Designing a minibinder against a response regulator receiver domain

The surface this binder covers is made of helices and neighbouring loops, with hydrophobic patches set among charged side chains. It belongs to a response regulator receiver domain-containing protein. Every structure and outcome here comes from computation, not from a lab measurement.

Target sequence: MAKKILVIEDDKDIRESIQYALEEDGYVVTASEDSKILKQFDAISPDMVLLDNWLTEWKSDANGQQISKELKSNTATSHIPVIIISAVSNIKEIAEAGLADGYLRKPFDLDELLALVKKHVGSE

Starting binder sequence: MSVEEAVEKLVEIAQAIFEKFEDSDDDEERLRFLEKKLKEFQEFFEEVAKEKKKSGGEDEEETEEEIHFFANIILKMNIKIYRYKRQ

Predicted starting complex, target first:
């Protein structure tokens, strides 16, 4: 059974490229430009979430850290691996505060992304 | 180095990467050059982020937006390299 990855990234080129790379490795991908997709979380039922910590929508709102913390605080979703993606130097602290399972610092190589995904949900 | 100087260097590096990528016919040379420049850019990027964190407050948020912007530019170039390597 193919693993399902939810990707939230507002940059279209980056979002489509991540989706393409993951689909080439056998994952089923739902990609969204903003956090509104989380309203459909139960229907998506992802095996993993890749979450950009800096979305255009978050200038003064929730960020990836907060979303991760909410997923981890809910017993229905707390088991789902969450990786926070960000360019900031304190990304490790942000991931820890959000109880995320890991982080990926921008800019990254797509091979690094694929390796991290495989580590948390396995191959395909 | 000042924050303004670091940002100017980041812009110059990004421009050089774009120009080299478009002009080079030697794909292996192009890839090696871009990877080297991306590593240099990441080092400057981390230095800029560290310096702005010491300043704190409102300046820190503006610096994070600039860093995010340039990190996305570099990531898009990494993606082009990735796609090229797999073909």
């Amino acid at each position: 059974m193919a693993k399902k990855i939810l990707v939230i990234e507002d940059d279209k080129d980056i979002r489509e490229s991540i989706q393409y790379a993951l689909e080439e490795d056998g994952y089923v991908v739902t990609a969204s430009e903003d956090s509104k997709i989380l309203k459909q979380f139960d229907a998506i039922s992802p095996d993993m979430v890749l979450l950009d910590n800096w979305l255009t929508e978050w200038k003064s709102d929730a960020n990836g850290q907060q979303i991760s913390k909410e997923l981890k605080s809910n017993t229905a979703t707390s088991h789902i691996p969450v990786i926070i993606i960000s360019a900031v130097s304190n990304i490790k602290e942000i991931a820890e505060a959000g109880l995320a399972d890991g982080y990926l610092r921008k800019p990254f190589d797509l091979d690094e992304l694929l390796a991290l995904v495989k580590k948390h949900v396995g191959s395909e | 180095m000042s924050v303004e100087e670091a940002v100017e260097k980041l812009v110059e590096i990004a421009q050089a990467i774009f120009e080299k990528f478009e002009d080079s016919d030697d794909d292996e040379e192009r890839l090696r050059f871009l990877e080297k420049k991306l590593k240099e850019f990441q080092e400057f990027f981390e230095e800029v982020a560290k310096e702005k964190k010491k300043s704190g407050g409102e300046d820190e948020e503006e610096t994070e937006e600039e860093i995010h912007f340039f990190a996305n530019i570099i990531l898009k170039m990494n993606i082009k390299i990735y796609r090229y390597k797999r073909q």

The 87-residue binder lays its third helix across the target, from W54 and V88 at one end, over I14, K106 and P107, to L110 and D111 at the other. All mutations are in the binder. Each variant is made from, and compared with, the best design so far, called the incumbent.

Does A71D/I74K/Y82D compromise recognition of the target? Result: Yes, predicted recognition is severely compromised. Binder A71, I74 and Y82 originally rest against target K106, P107 and L110/D111, respectively, and the variant has no reliable placement. Charges probably suit these packing sites poorly, especially an aspartate beside target D111.

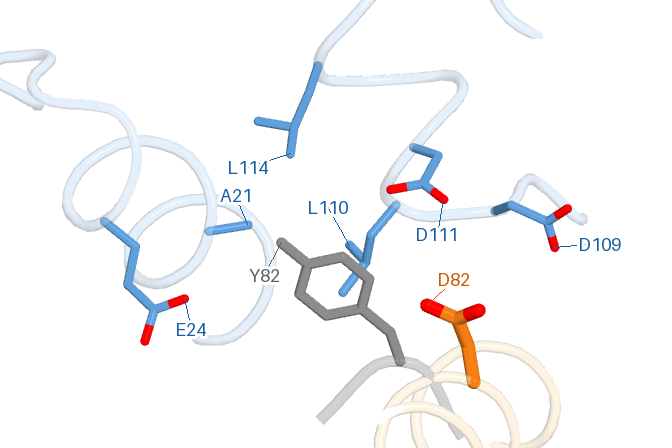
Y82D near target L110 and D111, with the old side chain gray, the new one orange and target residues blue. Only one of the repeated predictions is pictured each time, with dashes for its possible hydrogen bonds; the text follows the consensus of the predictions, so the two can differ.

Does A49I/Y82F reduce binding to the target? Result: No, predicted binding holds about level, and the incumbent stays. Binder F82 keeps target L110 and D111 and adds A21 and L114, suggesting that the tyrosine hydroxyl is dispensable. Position 49 makes no lasting contact either way. Binder K76 gains a salt bridge to target D13, while binder R83 loses its hydrogen bond to S17.

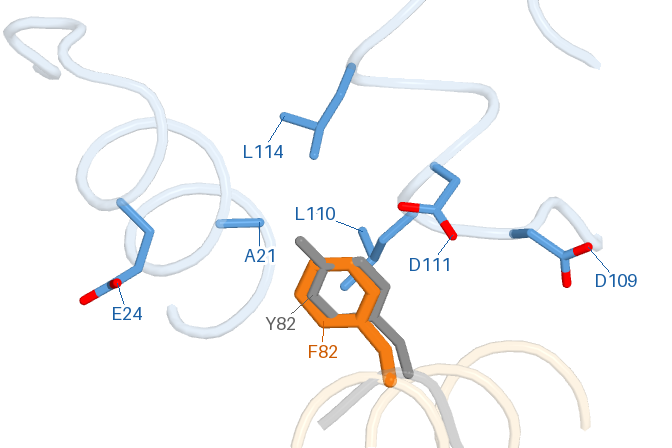
Y82F beside target A21, L110, D111 and L114.

Briefly: I67T/L75A/K76G and binding? Result: Predicted binding is greatly impaired, with no dependable docking. Binder I67 had covered target A87, L75 had nestled among I14, K106, P107 and F108, and K76 had paired with D11. The mutations remove hydrophobic bulk and a salt bridge, and glycine may also weaken the helix.

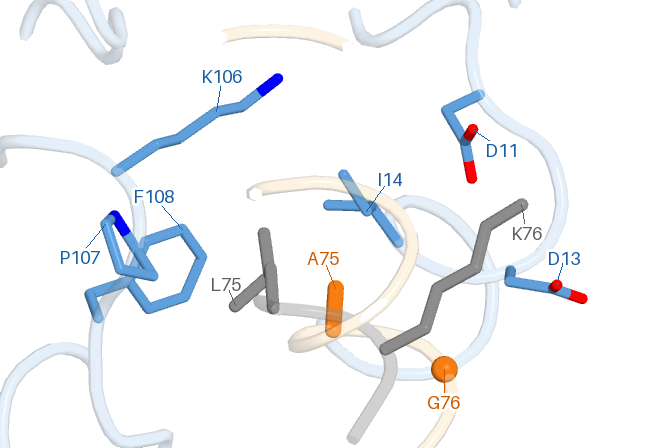
L75A and K76G with target D11, I14 and K106 to F108.

How does E65F/L75F change binding to the target? Result: It erodes predicted binding and leaves the docking uncertain. Binder E65 had lain against target W54. Phenylalanine keeps position 75 hydrophobic, but its rigid ring may fit poorly between target I14 and P107; E65F could also be responsible.

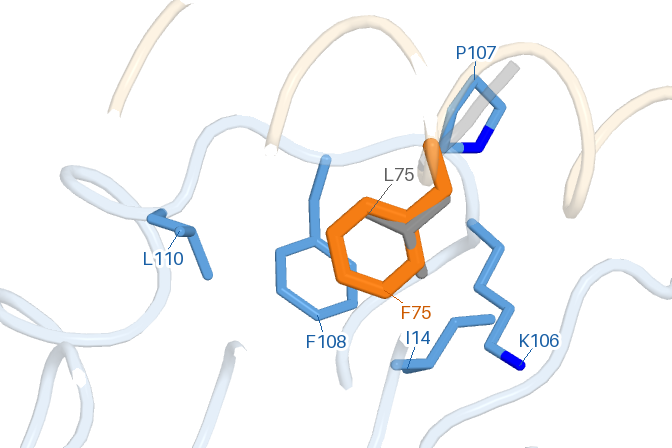
L75F among target I14, K106, P107 and F108.

Does E65A/N78W compromise recognition of the target? Result: No, predicted recognition improves, and this variant becomes the incumbent. Binder N78 only grazes target P107 to D109, whereas W78 settles against F108. Binder A65 largely withdraws from target W54. The broad indole plausibly fills unused space, though neither mutation is tested alone.

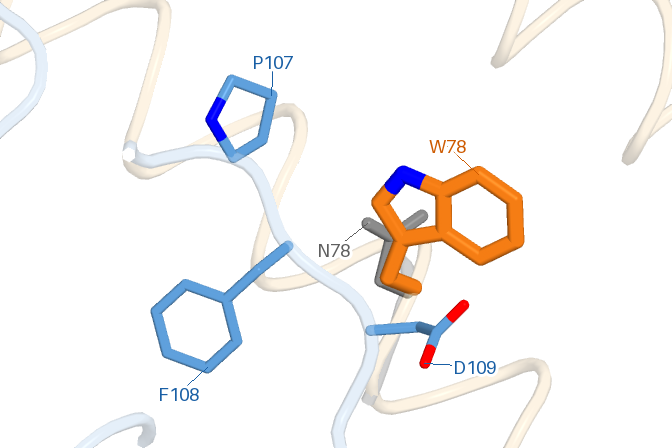
N78W beside target P107, F108 and D109.

Does A65Q/I67V/L75R reduce binding to the target? Result: Yes, predicted binding drops steeply, and no clear binding mode emerges. Binder A65 had brushed target W54, and I67 had covered A87. The likeliest trouble is R75, which brings a charge to leucine's largely hydrophobic site beside target K106.

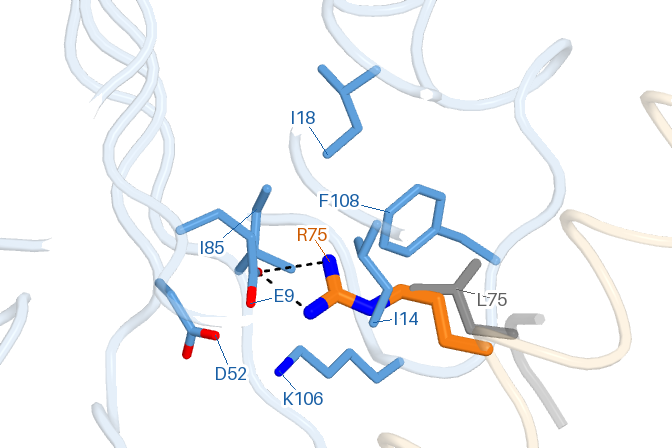
L75R among target I14, K106 and F108.

Briefly: E43A/E64L and binding? Result: Predicted binding is badly impaired. Binder E43 has no regular target partner, while E64 lies against target W54 in the incumbent. Leucine might seem a natural neighbour for tryptophan, yet the variant cannot be placed reliably. The contacts do not explain why.

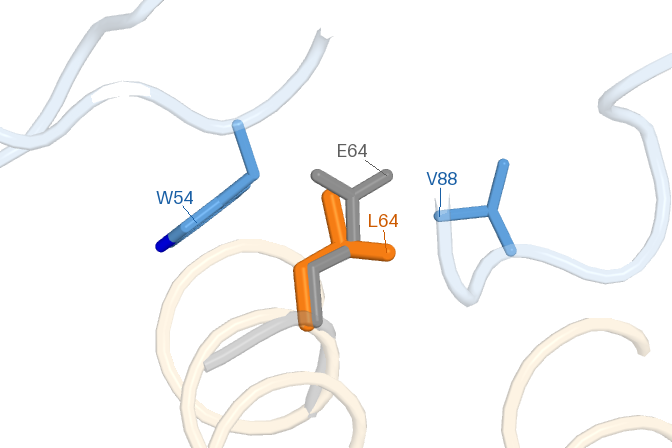
E64L near target W54 and V88.

How does A49Y/Y82L change binding to the target? Result: It sharply erodes predicted binding, leaving no trustworthy complex. Binder A49 had skimmed target S89, and Y82 had spread over A21, L110 and D111. Leucine may cover that patch less well than a ring, or tyrosine may crowd the S89 loop.

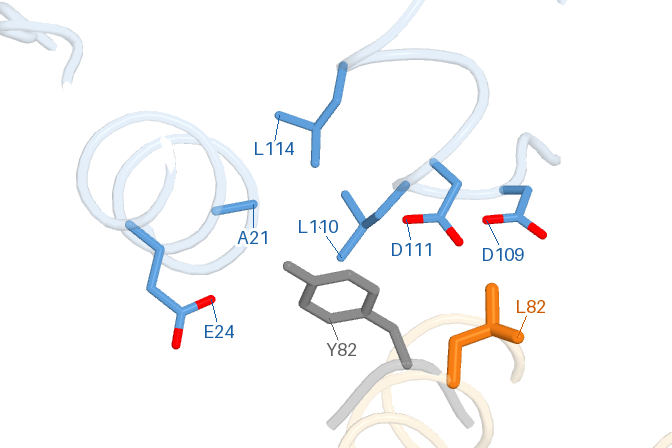
Y82L near target A21, L110 and D111.

Does I74E/R86L compromise recognition of the target? Result: Yes, predicted recognition suffers heavily, and the binder's position becomes uncertain. Binder I74 had covered target P107, and R86 had formed a salt bridge with target D111. Glutamate is a poor partner for a proline ring and leucine cannot pair with a charge, so both may contribute.

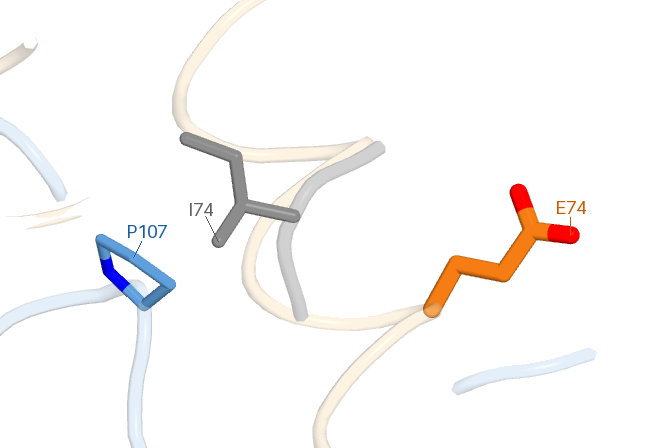
I74E beside target P107, with the variant laid onto the earlier design's pose.

Does F45Y/E64A reduce binding to the target? Result: Yes, predicted binding falls a long way, with no convincing docking. Binder F45 had only a glancing contact with target P107, and E64 had leaned on W54. Alanine shortens that reach and tyrosine adds a hydroxyl, but the contacts hardly account for so large a loss.

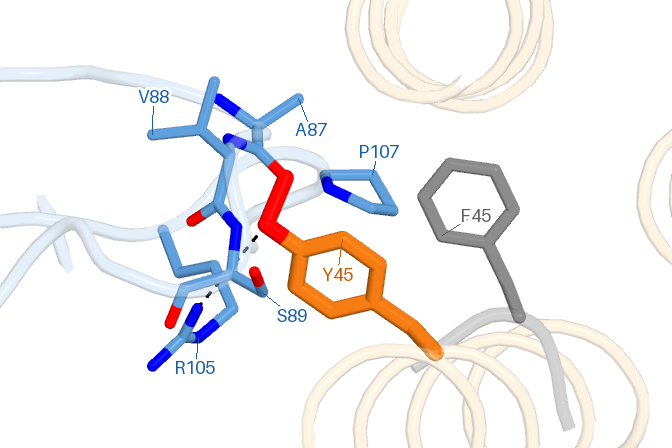
F45Y near target A87, R105 and P107.

Briefly: H68N/Y82W/K85R and binding? Result: Predicted binding improves, making this the incumbent. Binder W82 keeps target A21 and L110, reaches Y20 and hydrogen-bonds to D111. Tryptophan offers a wide face and an NH donor, which plausibly suits this mixed patch. Binder N68 stays against target W54, and position 85 still has no consistent partner. Binder R83 trades its S17 hydrogen bond for contact with target Y20. The credit cannot be divided among the mutations.

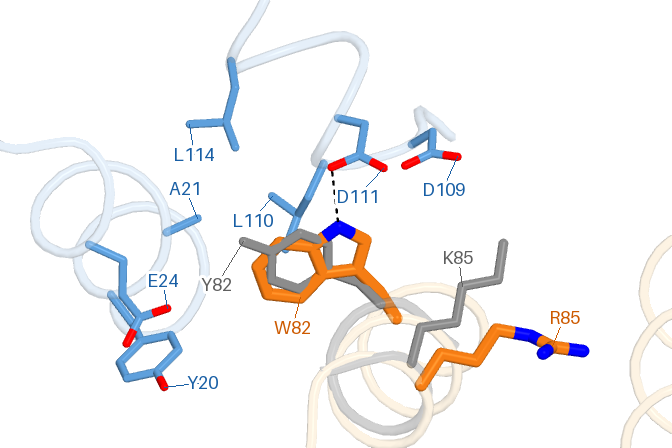
Y82W with target Y20, A21, L110 and D111.

How does E61Q/I74K change binding to the target? Result: It strongly erodes predicted binding, and the docking becomes unreliable. Binder E61 has no lasting target contact, so suspicion falls on replacing I74, which covers target P107, with a charged residue.

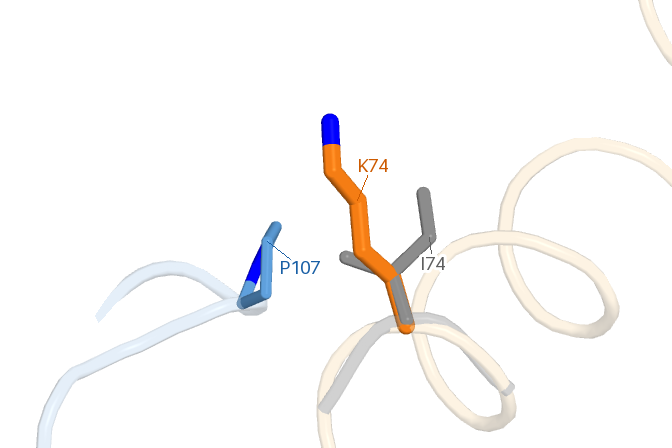
I74K next to target P107.

Does Q42T/A49Q compromise recognition of the target? Result: No, predicted recognition improves greatly, and the variant takes over as incumbent. Where binder A49 made no sustained contact, Q49 hydrogen-bonds to the backbone of target A87 and S89 and lies against V88 and S89. Its long, neutral amide seems well suited to exposed loop backbone, although Q42T comes with it and loosens contact with target P107. Binder W78 now engages target F108 and D109, while binder E35 comes near the like-charged D109.

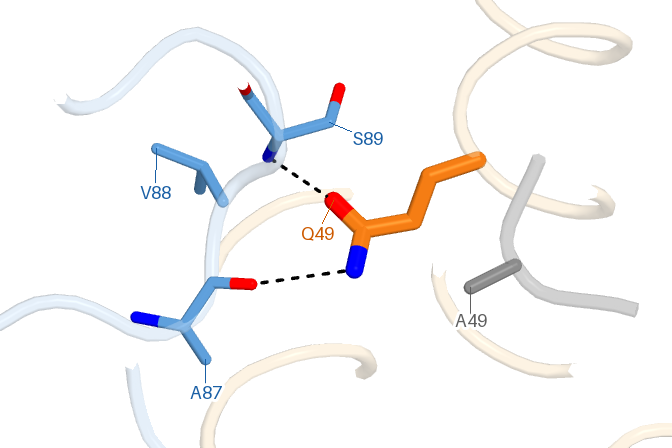
A49Q against target A87, V88 and S89.

Does K9Q/F45L/N68Q reduce binding to the target? Result: Yes, predicted binding declines. In the incumbent, binder N68 hydrogen-bonds to target K106; the longer Q68 bonds to S86 instead and touches W54 and A87. Binder Q49 loses target V88 and its S89 backbone bond, which may outweigh the new contacts. Binder L45 remains marginal at target P107, and position 9 stays out of contact.

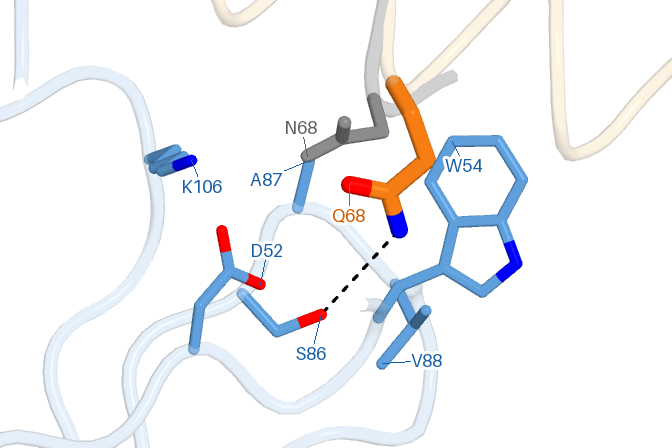
N68Q among target W54, S86, A87 and K106.

Briefly: E64P/I74V and binding? Result: Predicted binding is severely impaired. Binder position 64 shifts from target V88 to W54, and the smaller V74 still meets P107. Proline may distort the third helix, and binder Q49 again loses target V88 and the S89 backbone bond.

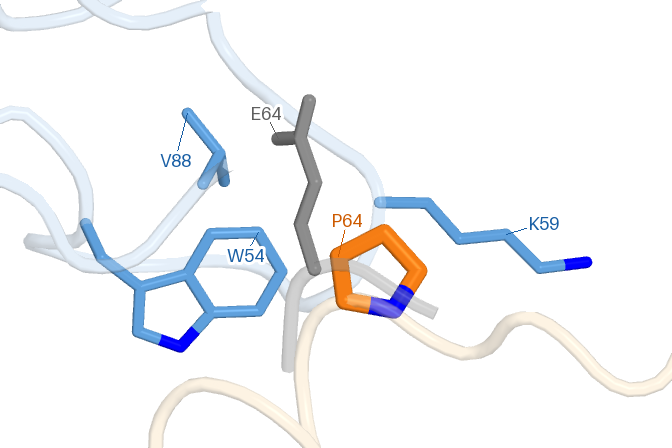
E64P near target W54 and V88.

How does T42I/F45I change binding to the target? Result: It erodes predicted binding by a wide margin. Binder position 42 moves from skimming target P107 to skimming A87, and I45 gives up phenylalanine's light contact with both. Binder Q49 loses target V88 and its A87 backbone bond. New contacts elsewhere, such as binder L38 with target P107, suggest a less favorable shifted fit.

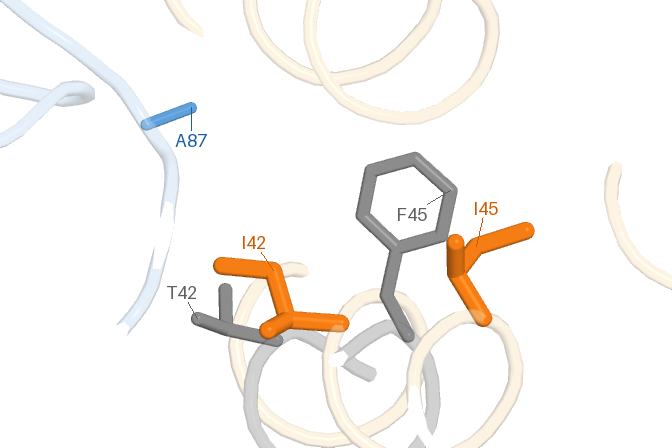
T42I and F45I near target A87, with the old binder laid onto the new pose.

Does D23Q/N68Q compromise recognition of the target? Result: Yes, predicted recognition is heavily compromised. Binder position 23, in a loop, has no regular target contact before or after. Q68 rests on target W54 and A87 without asparagine's K106 hydrogen bond, and binder Q49 loses V88 and its S89 bond. The repeated pattern suggests that glutamine is too long at position 68.

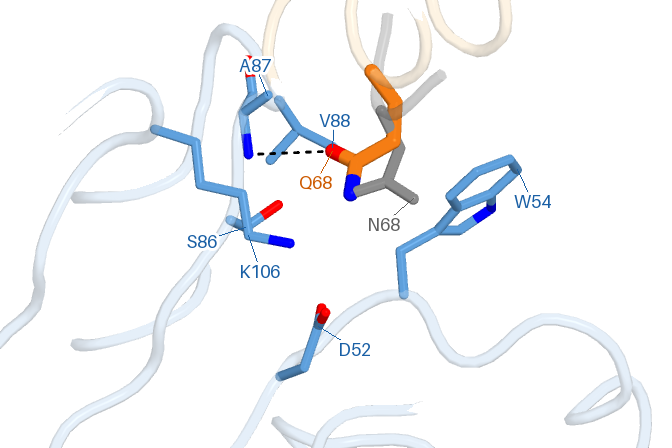
N68Q with target W54, A87 and K106.

Does K50R/N68H/R83F reduce binding to the target? Result: Yes, predicted binding weakens. Binder F83 sits more fully on target S17 and Y20 than arginine did, but H68 exchanges the K106 hydrogen bond for contact with W54. Binder position 50 drifts from target S89, and W78 loses F108 and D109. These losses apparently outweigh the gain.

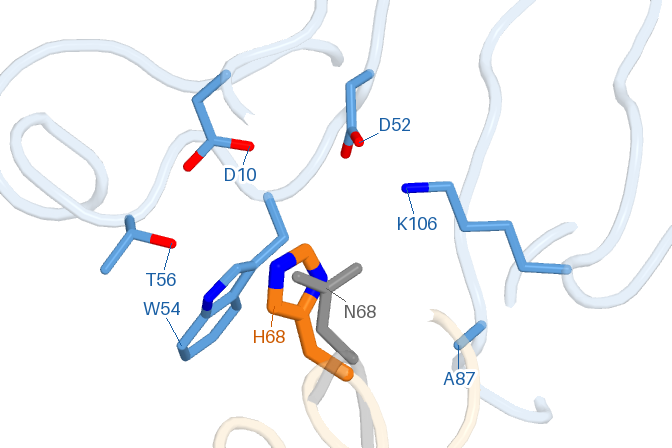
N68H near target W54 and K106.

Briefly: Q15R/E64L and binding? Result: Predicted binding is greatly impaired. Binder L64 keeps target V88 and adds W54, while position 15 stays out of contact. Binder R85 gains a salt bridge to target D109, but W78 loses F108. These changes do not clearly explain the size of the drop.

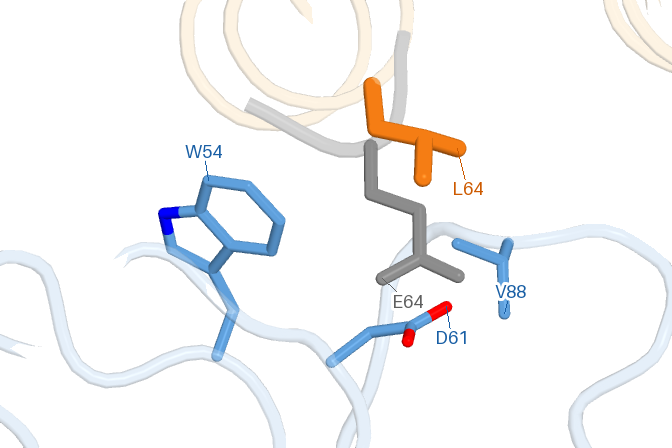
E64L between target W54 and V88.

The best design overall is the Q42T/A49Q variant, which also carries E65A/N78W and H68N/Y82W/K85R. Its modelled interface is confident, and it is predicted to bind far better than the start.

Final binder sequence: MSVEEAVEKLVEIAQAIFEKFEDSDDDEERLRFLEKKLKEFTEFFEEVQKEKKKSGGEDEEETEAEINFFANIILKMWIKIWRYRRQ

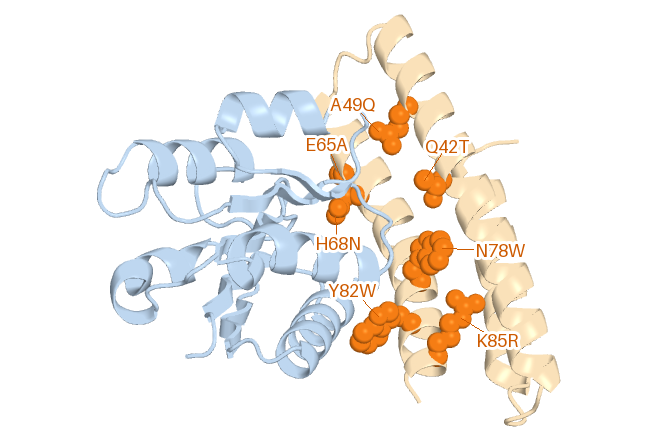
The final complex, with the target pale blue, the binder pale orange and side chains that differ from the start as orange spheres.

For this target, the predictions favor a hydrophobic centre on the binder's third helix: L75 among target I14 and K106 to F108, I74 on P107, I67 on A87, and I79 against I14, S17 and L110. They favor large aromatics beside it, with binder W78 at target F108 and W82 spanning Y20, A21 and L110 while bonding to D111.

Around that centre, they favor polar side chains of matching reach: binder Q49 for the backbone of target A87 and S89, N68 and N72 for K106, and K76 and E46 for salt bridges to D11 and R105.

The predictions argue against charges at binder positions 74 and 75, resizing L75, losing the ring at 82, lengthening N68 to glutamine, and replacing E64 or F45. Because mutations always come in groups, each of these preferences is an inference.